The target is 3-dehydroquinate synthase, or possibly one domain of it: MNREVTLPLIVDDRGTLQVSAADVSKLLRTVGGRWVRLVESGEGGLDEDTVAALTIELAKLADRIDVACIAHSSGTTP

The starting binder is a nanobody, numbered sequentially along its chain: DVQLQESGGGLVQAGGSLRLSCAASGSISSFNLVGWWRQAPGKEREFVARILGRRSIKLADSVKGRFTISIDSAENTLALQMNRLKPEDTAVYYCFAFNSNLYWGQGTQVTVSS

Predicted structure:
């Protein structure tokens, strides 16, 4: 349960810090996974309904990001 | 990469029963949050049922007493037993499974005629 989650930052040509959309979606899924495993183990006393609802909402948000990434990649082809 | 496949959908008269199944390319037992959502024509997707940690079951109020969710050990599938079906239950039913990634099936059509 001690898996490190990383979110690489990229500096654009204007000096602005950016993050990969795919890395954000992976982070959201990883957070959900950790919560579900904690509830399953009984550690931390987490509320099951809250964890299930939040995990699903985070995964749905991650899915929306992934869909946007696919649509962007498809739209970049002449 | 995990793929989910629903089966058991179809056309049934009101009052009838259907059993939906969901199989994973690996094993459905490897997921610690599994369940079903549905989407009726012209409506948003709605929660139907889920099992958390292989033991904590929640059903939507609209289906309590009529639907049962379970993991079928013999078939290694997630099942949704739907009894006393109503026209309002007409929808595409989607299986989902989660361990670190959330996977969705393609959906199976359930049509309940009056």
């Amino acid at each position: 349960m001690n898996r490190e989650v990383t979110l690489p930052l990229i500096v654009d040509d204007r000096g602005t810090l950016q993050v990969s959309a795919a890395d954000v979606s992976k982070l959201l899924r990883t957070v959900g996974g950790r919560w579900v495993r904690l509830v399953e183990s009984g550690e931390g006393g987490l509320d099951e309904d809250t964890v299930a609802a939040l995990t699903i909402e985070l995964a749905k948000l991650a899915d929306r990001i992934d869909v946007a990434c696919i649509a962007h990649s498809s739209g970049t082809t002449p | 990469d995990v793929q989910l496949q629903e089966s058991g959908g179809g056309l049934v008269q009101a009052g009838g029963s259907l059993r939906l199944s969901c199989a994973a390319s690996g094993s459905i037992s490897s997921f610690n949050l599994v369940g079903w959502w549905r989407q009726a024509p012209g409506k948003e997707r709605e929660f139907v049922a889920r099992i958390l940690g292989r033991r904590s079951i929640k059903l939507a109020d609209s289906v309590k007493g009529r639907f049962t969710i379970s993991i079928d050990s013999a078939e290694n599938t997630l099942a949704l037993q739907m009894n006393r079906l109503k026209p309002e239950d007409t929808a595409v039913y989607y299986c989902f499974a989660f361990n670190s990634n959330l996977y969705w099936g393609q959906g199976t059509q359930v049509t309940v005629s009056s």

Every structure and binding outcome described here comes from computation rather than experiment.

## Round 1: positions 33 and 98

L to S at position 33, together with F to S at position 98, gives a worse predicted binder. In the starting design, the parent sequence for now, L33 of CDR1 rests against the target's V36, A52 and T55, while F98 of CDR3 covers the target's G32, G33, V36 and T55. The variant has no reliable modelled pose. Small, polar serines probably leave this largely nonpolar patch uncovered.

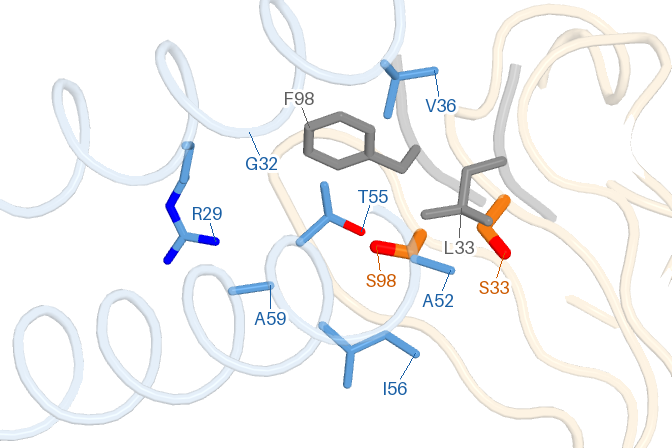
F to S at position 98 and L to S at position 33 near the target's V36, A52 and T55, with old side chains gray, new ones orange and target residues blue. These views use one predicted model apiece and draw its polar contacts as dashes; the text goes by what most predictions agree on, which may be fewer bonds.

## Round 2: positions 50 and 101

With R to F at position 50 and N to T at position 101, predicted affinity goes down. The parent's R50, in CDR2, forms a salt bridge with the target's D49 and lies against its A52, whereas N101 of CDR3 only grazes the target's R29. The variant cannot be placed with confidence. Phenylalanine offers a carboxylate no partner, so the lost bridge is a plausible cause, although neither replacement is tested alone.

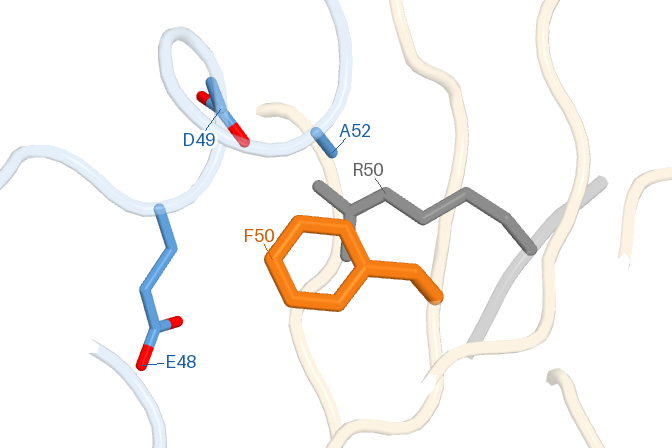
R to F at position 50, with the target's E48, D49 and A52.

## Round 3: positions 55 and 98

The variant with R to L at position 55 and F to L at position 98 has a looser predicted grip on the target. The binder's R55, in CDR2, has no stable contact at this stage, so suspicion falls on F98. Leucine remains hydrophobic but lacks the flat face that can lie over the target's glycines. With no dependable pose for the variant, this stays an inference.

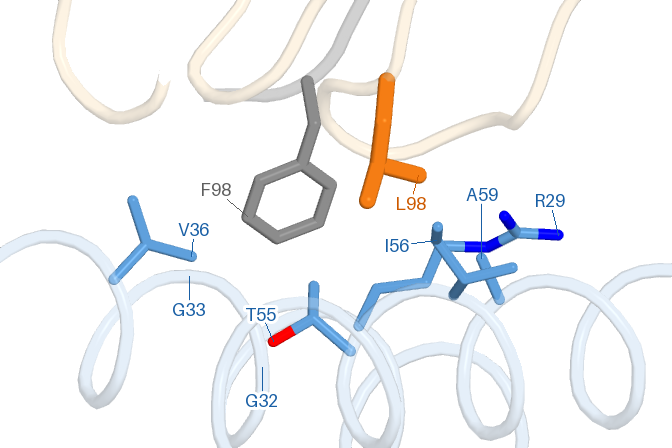
F to L at position 98, with the target's G32, G33, V36 and T55.

## Round 4: positions 52, 55 and 56

With L to R at position 52, R to Y at position 55 and S to A at position 56, the binder is expected to bind less tightly. In the parent's CDR2, L52 touches the target's V39 and E48, and S56 hydrogen bonds to that same glutamate. Alanine removes the hydroxyl, and arginine brings charge to a partly nonpolar site. Either could matter, but no clear pose emerges to distinguish them.

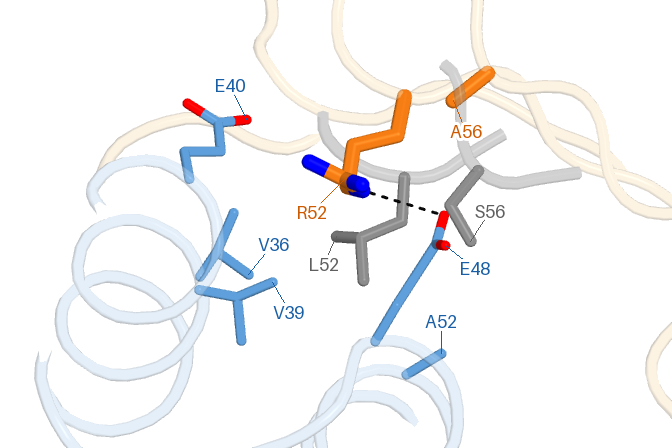
L to R at position 52 and S to A at position 56, with the target's V39 and E48.

## Round 5: position 102

Swapping L to Y at position 102 is predicted to leave a weaker binder. The parent's L102, in CDR3, sits against the target's A59. The tyrosine variant settles into no convincing pose, so the cause is not visible, but a rigid ring with a polar tip may fit this spot less well than leucine does.

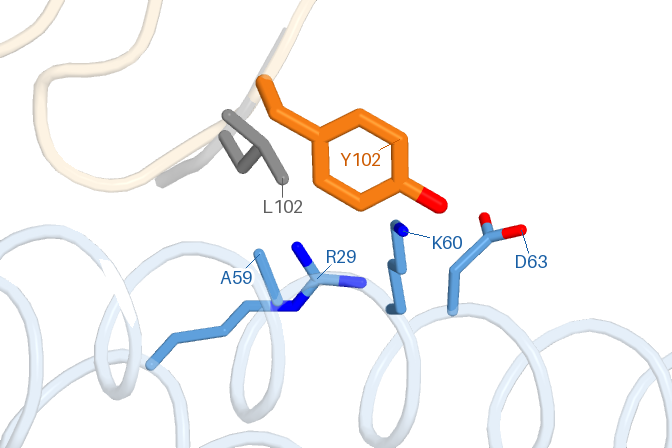
L to Y at position 102, with the target's R29, A59, K60 and D63.

## Round 6: positions 33, 98 and 102

For the variant with L to S at position 33, F to M at position 98 and L to M at position 102, predicted binding deteriorates. All of these residues make nonpolar contacts in the parent, together reaching from the target's G32 to its A59. Flexible methionines may match that surface poorly, and serine gives up hydrophobic bulk. The variant's placement is uncertain, and the blame cannot be divided.

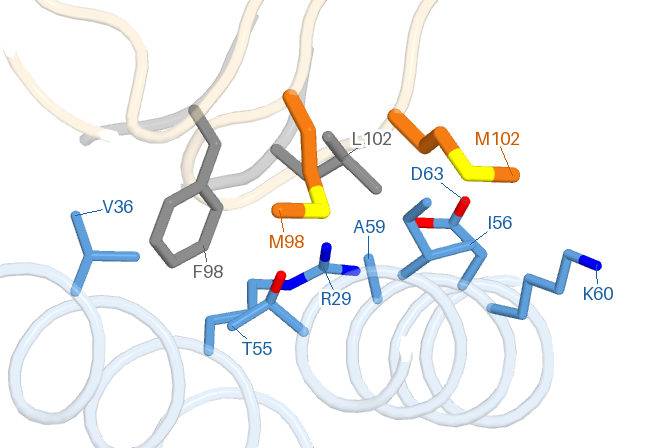
F to M at position 98 and L to M at position 102, with the target's V36, T55 and A59.

## Round 7: position 32

N to D at position 32 brings essentially no change in predicted binding. The parent's N32, in CDR1, touches the target's V36 and E40 and hydrogen bonds to the latter. Aspartate keeps the packing and gains a salt bridge with the target's R37, but trades the hydrogen bond for a like charge near E40. The binder's L33 also slips off the target's T55. Gains and costs appear to cancel, and the parent sequence stays as it is.

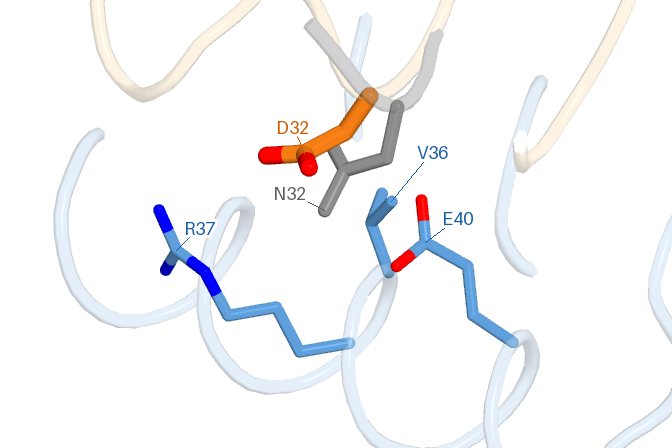
N to D at position 32, with the target's V36, R37 and E40.

## Round 8: positions 32 and 52

With N to K at position 32 and L to H at position 52, computed affinity falls. Lysine could in principle pair with the target's E40, as the asparagine's partner is acidic, but it would also approach the target's positive R37. Histidine puts a polar ring where leucine meets the target's V39. Both explanations are tentative, since the variant lacks a trustworthy pose.

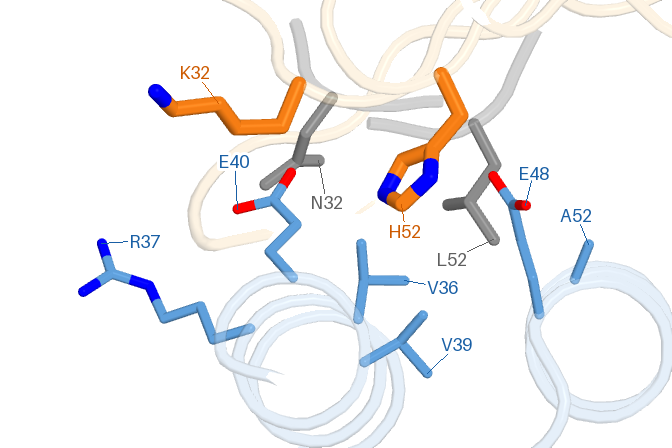
L to H at position 52 and N to K at position 32, with the target's R37, V39, E40 and E48.

## Round 9: positions 32 and 53

The variant with N to D at position 32 and G to L at position 53 has a tighter predicted grip. The binder's G53, in CDR2, scarcely reaches the target's E40, whereas leucine lies against the target's V36, V39 and E40. D32 again bridges to the target's R37, this time without crowding E40. Some packing by the binder's L33 and F98 is lost.

Because the aspartate alone is neutral in round 7, the gain probably comes from the leucine's added surface, by itself or in concert with D32. Both replacements enter the parent sequence.

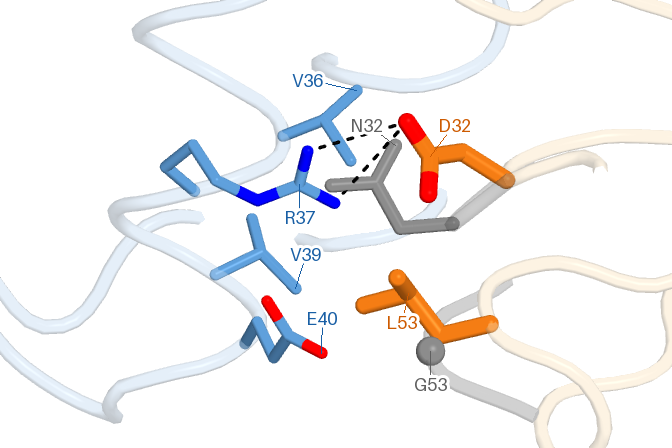
N to D at position 32 and G to L at position 53, with the target's V36, R37, V39 and E40.

## Round 10: positions 52, 98 and 100

With L to F at position 52, F to W at position 98 and S to Q at position 100, the binder is expected to bind more tightly. In the current parent, L52 touches only the target's E48, while phenylalanine also reaches its V36, V39, V51 and A52. F98 has shifted onto the target's T55 and A59, and tryptophan returns to G32, G33 and V36 while keeping T55. Q100, like the serine before it, only skims the target.

Elsewhere, the binder's L33 regains the target's T55 and its R54 bridges to E40, although L53 leaves the target's V36 and D32 again nears E40. Broader aromatic coverage is the likely benefit, but no single replacement can take the credit. All three are carried forward.

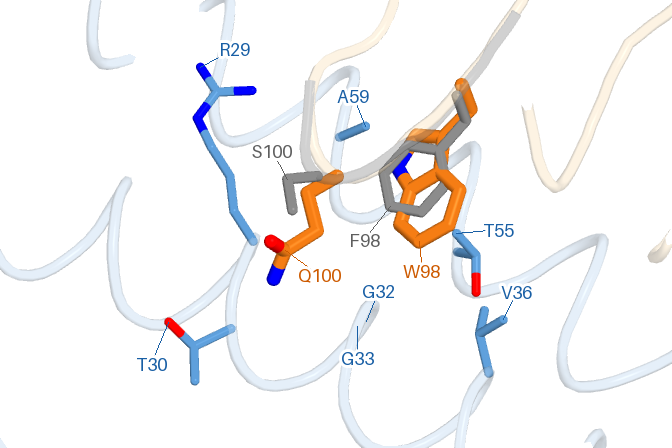
F to W at position 98 and S to Q at position 100, with the target's R29, G32, G33, V36 and T55.

## Round 11: position 33

Swapping L to I at position 33 is predicted to make a stronger binder. Both side chains touch the target's A52, T55 and I56, so the contacts do not explain the gain. The β-branched isomer may simply fit more snugly. I33 joins the parent sequence.

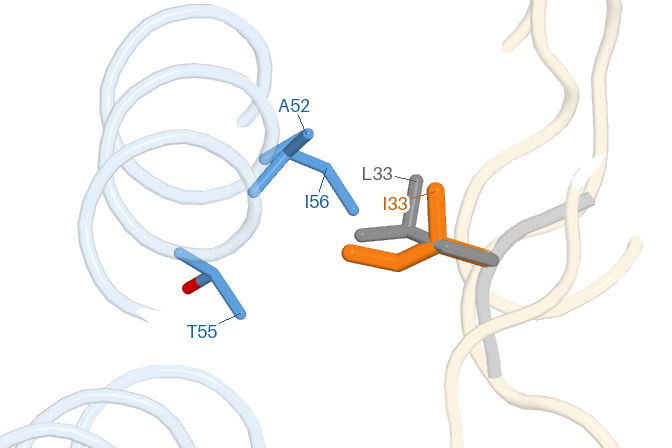
L to I at position 33, with the target's A52, T55 and I56.

## Round 12: position 32

For the variant with D to W at position 32, predicted binding deteriorates sharply. Tryptophan touches the target's G33 and V36 but gives up the salt bridge to its R37. The binder's W98 loses the target's G33, which Q100 now meets, and I33 loses the target's T55. Since asparagine earlier does about as well as aspartate without that bridge, bulk that disturbs the neighbors is probably part of the cost.

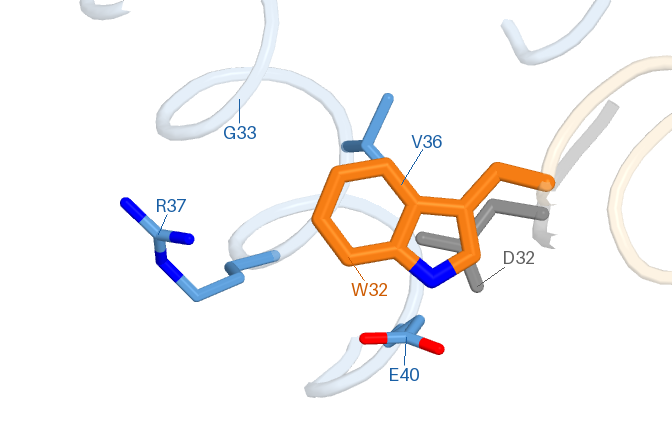
D to W at position 32, with the target's G33, V36, R37 and E40.

## Round 13: position 55

R to K at position 55 makes no appreciable difference to predicted binding. The binder's R55 now forms a salt bridge with the target's E48, whereas lysine holds no lasting contact. The bridge therefore seems to contribute little, or the retained positive charge may suffice. The parent sequence keeps arginine.

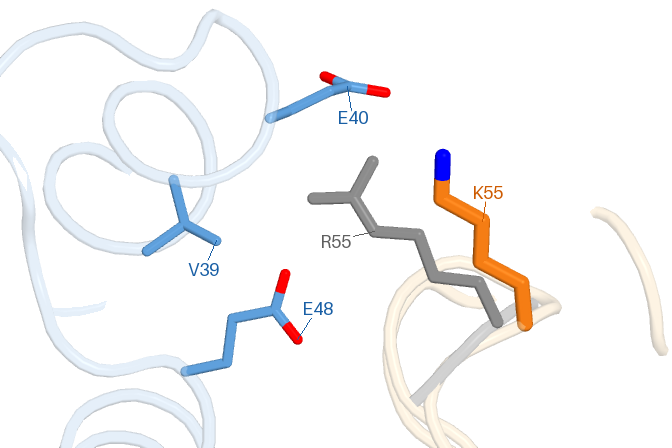
R to K at position 55, with the target's V39, E40 and E48.

## Round 14: positions 50, 53 and 102

With R to S at position 50, L to G at position 53 and L to R at position 102, predicted affinity drops steeply. The binder gives up the side chains that bridge to the target's D49 and cover its V39 and E40. Arginine also replaces a leucine lying against the target's A59 and K60, where it may meet charge repulsion. No credible pose is found, and any of these could contribute.

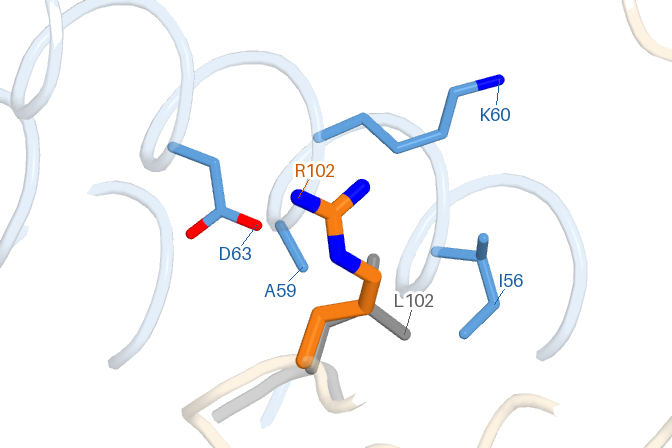
L to R at position 102, laid onto the parent's pose, with the target's I56, A59, K60 and D63.

## Round 15: positions 52 and 55

The variant with F to K at position 52 and R to I at position 55 has a far looser predicted grip, and its position on the target is unresolved. Lysine puts a charge where the binder's F52 nestles among the target's V36, V39, V51 and A52. Isoleucine forfeits the bridge to the target's E48, but round 13 suggests that bridge is dispensable, making the lost ring the likelier cause.

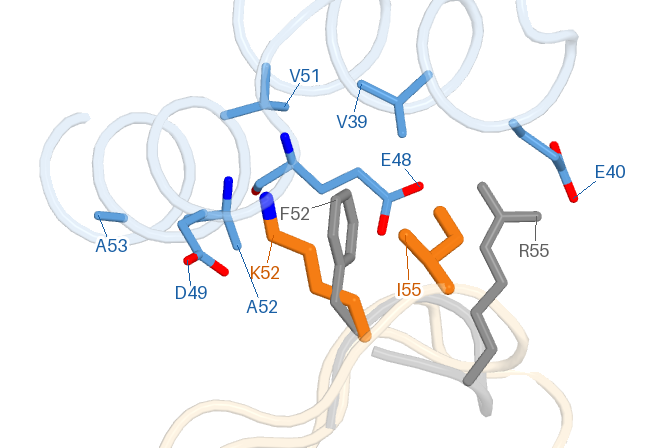
F to K at position 52 and R to I at position 55, laid onto the parent's pose, with the target's V39, E48, V51 and A52.

## Round 16: positions 50 and 53

With R to S at position 50 and L to I at position 53, the binder is expected to bind less tightly. Serine makes no sustained contact, abandoning the target's D49 and A52. Isoleucine keeps the target's E40 but misses V39, and the binder's F52 loses the target's V51. Both the lost charge pair and the thinner packing may count.

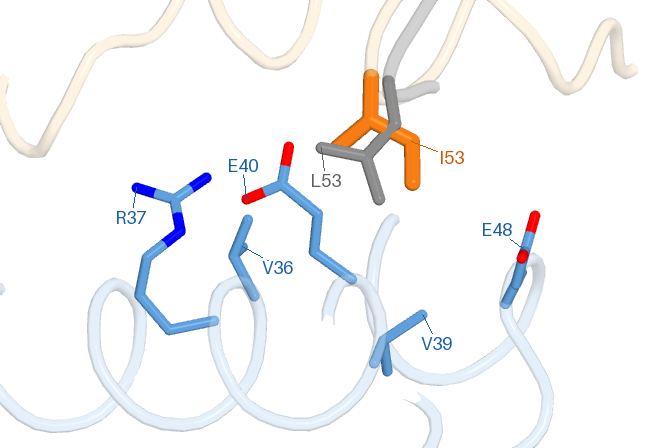
L to I at position 53, with the target's V36, V39 and E40.

## Round 17: positions 52 and 53

Swapping F to H at position 52 and L to Y at position 53 is predicted to leave a much weaker binder. Histidine keeps the target's E48 and A52 but loses its V36, V39 and V51, while tyrosine touches the same residues as leucine. New contacts from the binder's R50 and K58 around the target's D49 do not make up the difference. The uncovered valines are the likely cause, though the tyrosine may share the blame.

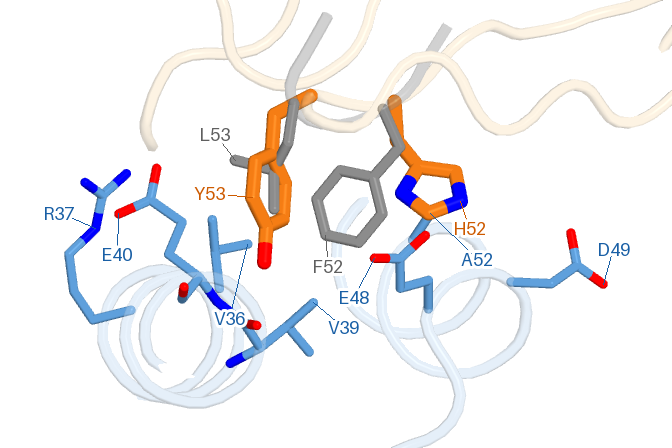
F to H at position 52 and L to Y at position 53, with the target's V36, V39, E40, E48 and A52.

## What the predictions favor

The best design is the parent sequence reached in round 11: DVQLQESGGGLVQAGGSLRLSCAASGSISSFDIVGWWRQAPGKEREFVARIFLRRSIKLADSVKGRFTISIDSAENTLALQMNRLKPEDTAVYYCFAWNQNLYWGQGTQVTVSS

It carries D32, I33, F52, L53, W98 and Q100, and its predicted binding is far better than that of the start, although its modelled interface is only moderately certain.

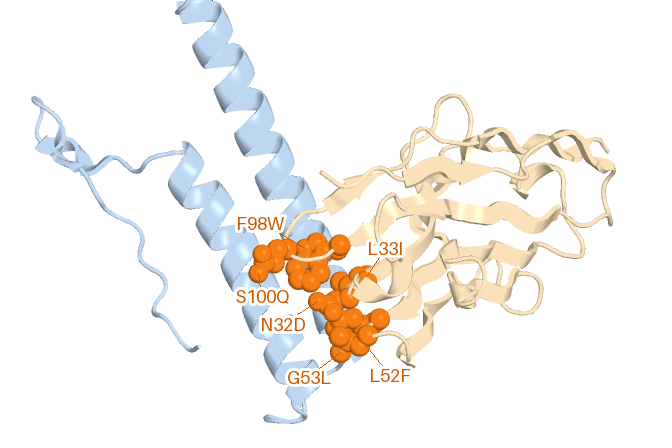
The whole final complex, with the target pale blue, the binder pale orange and side chains that differ from the start as orange spheres.

The predictions favor broad nonpolar coverage of the target's helices. Large aromatics suit binder positions 52 and 98, with phenylalanine among the target's V36, V39 and V51, and tryptophan over its G32, G33 and T55. Aliphatic side chains complete the surface: isoleucine at 33 against the target's A52, T55 and I56, leucine at 53 on its V39 and E40, and leucine at 102 on its A59 and K60. The binder's F96, never varied, also covers the target's I56.

Around this core, the favored design keeps a compact polar residue at 32 near the target's R37, arginine at 50 for its D49, and serine at 56 for its E48, while position 55 accepts arginine or lysine. The predictions argue against tryptophan at 32 and tyrosine at 102. Less directly, since these replacements come only in combinations, they also disfavor polar or charged residues at 52, smaller side chains at 33 and 98, and the loss of R50.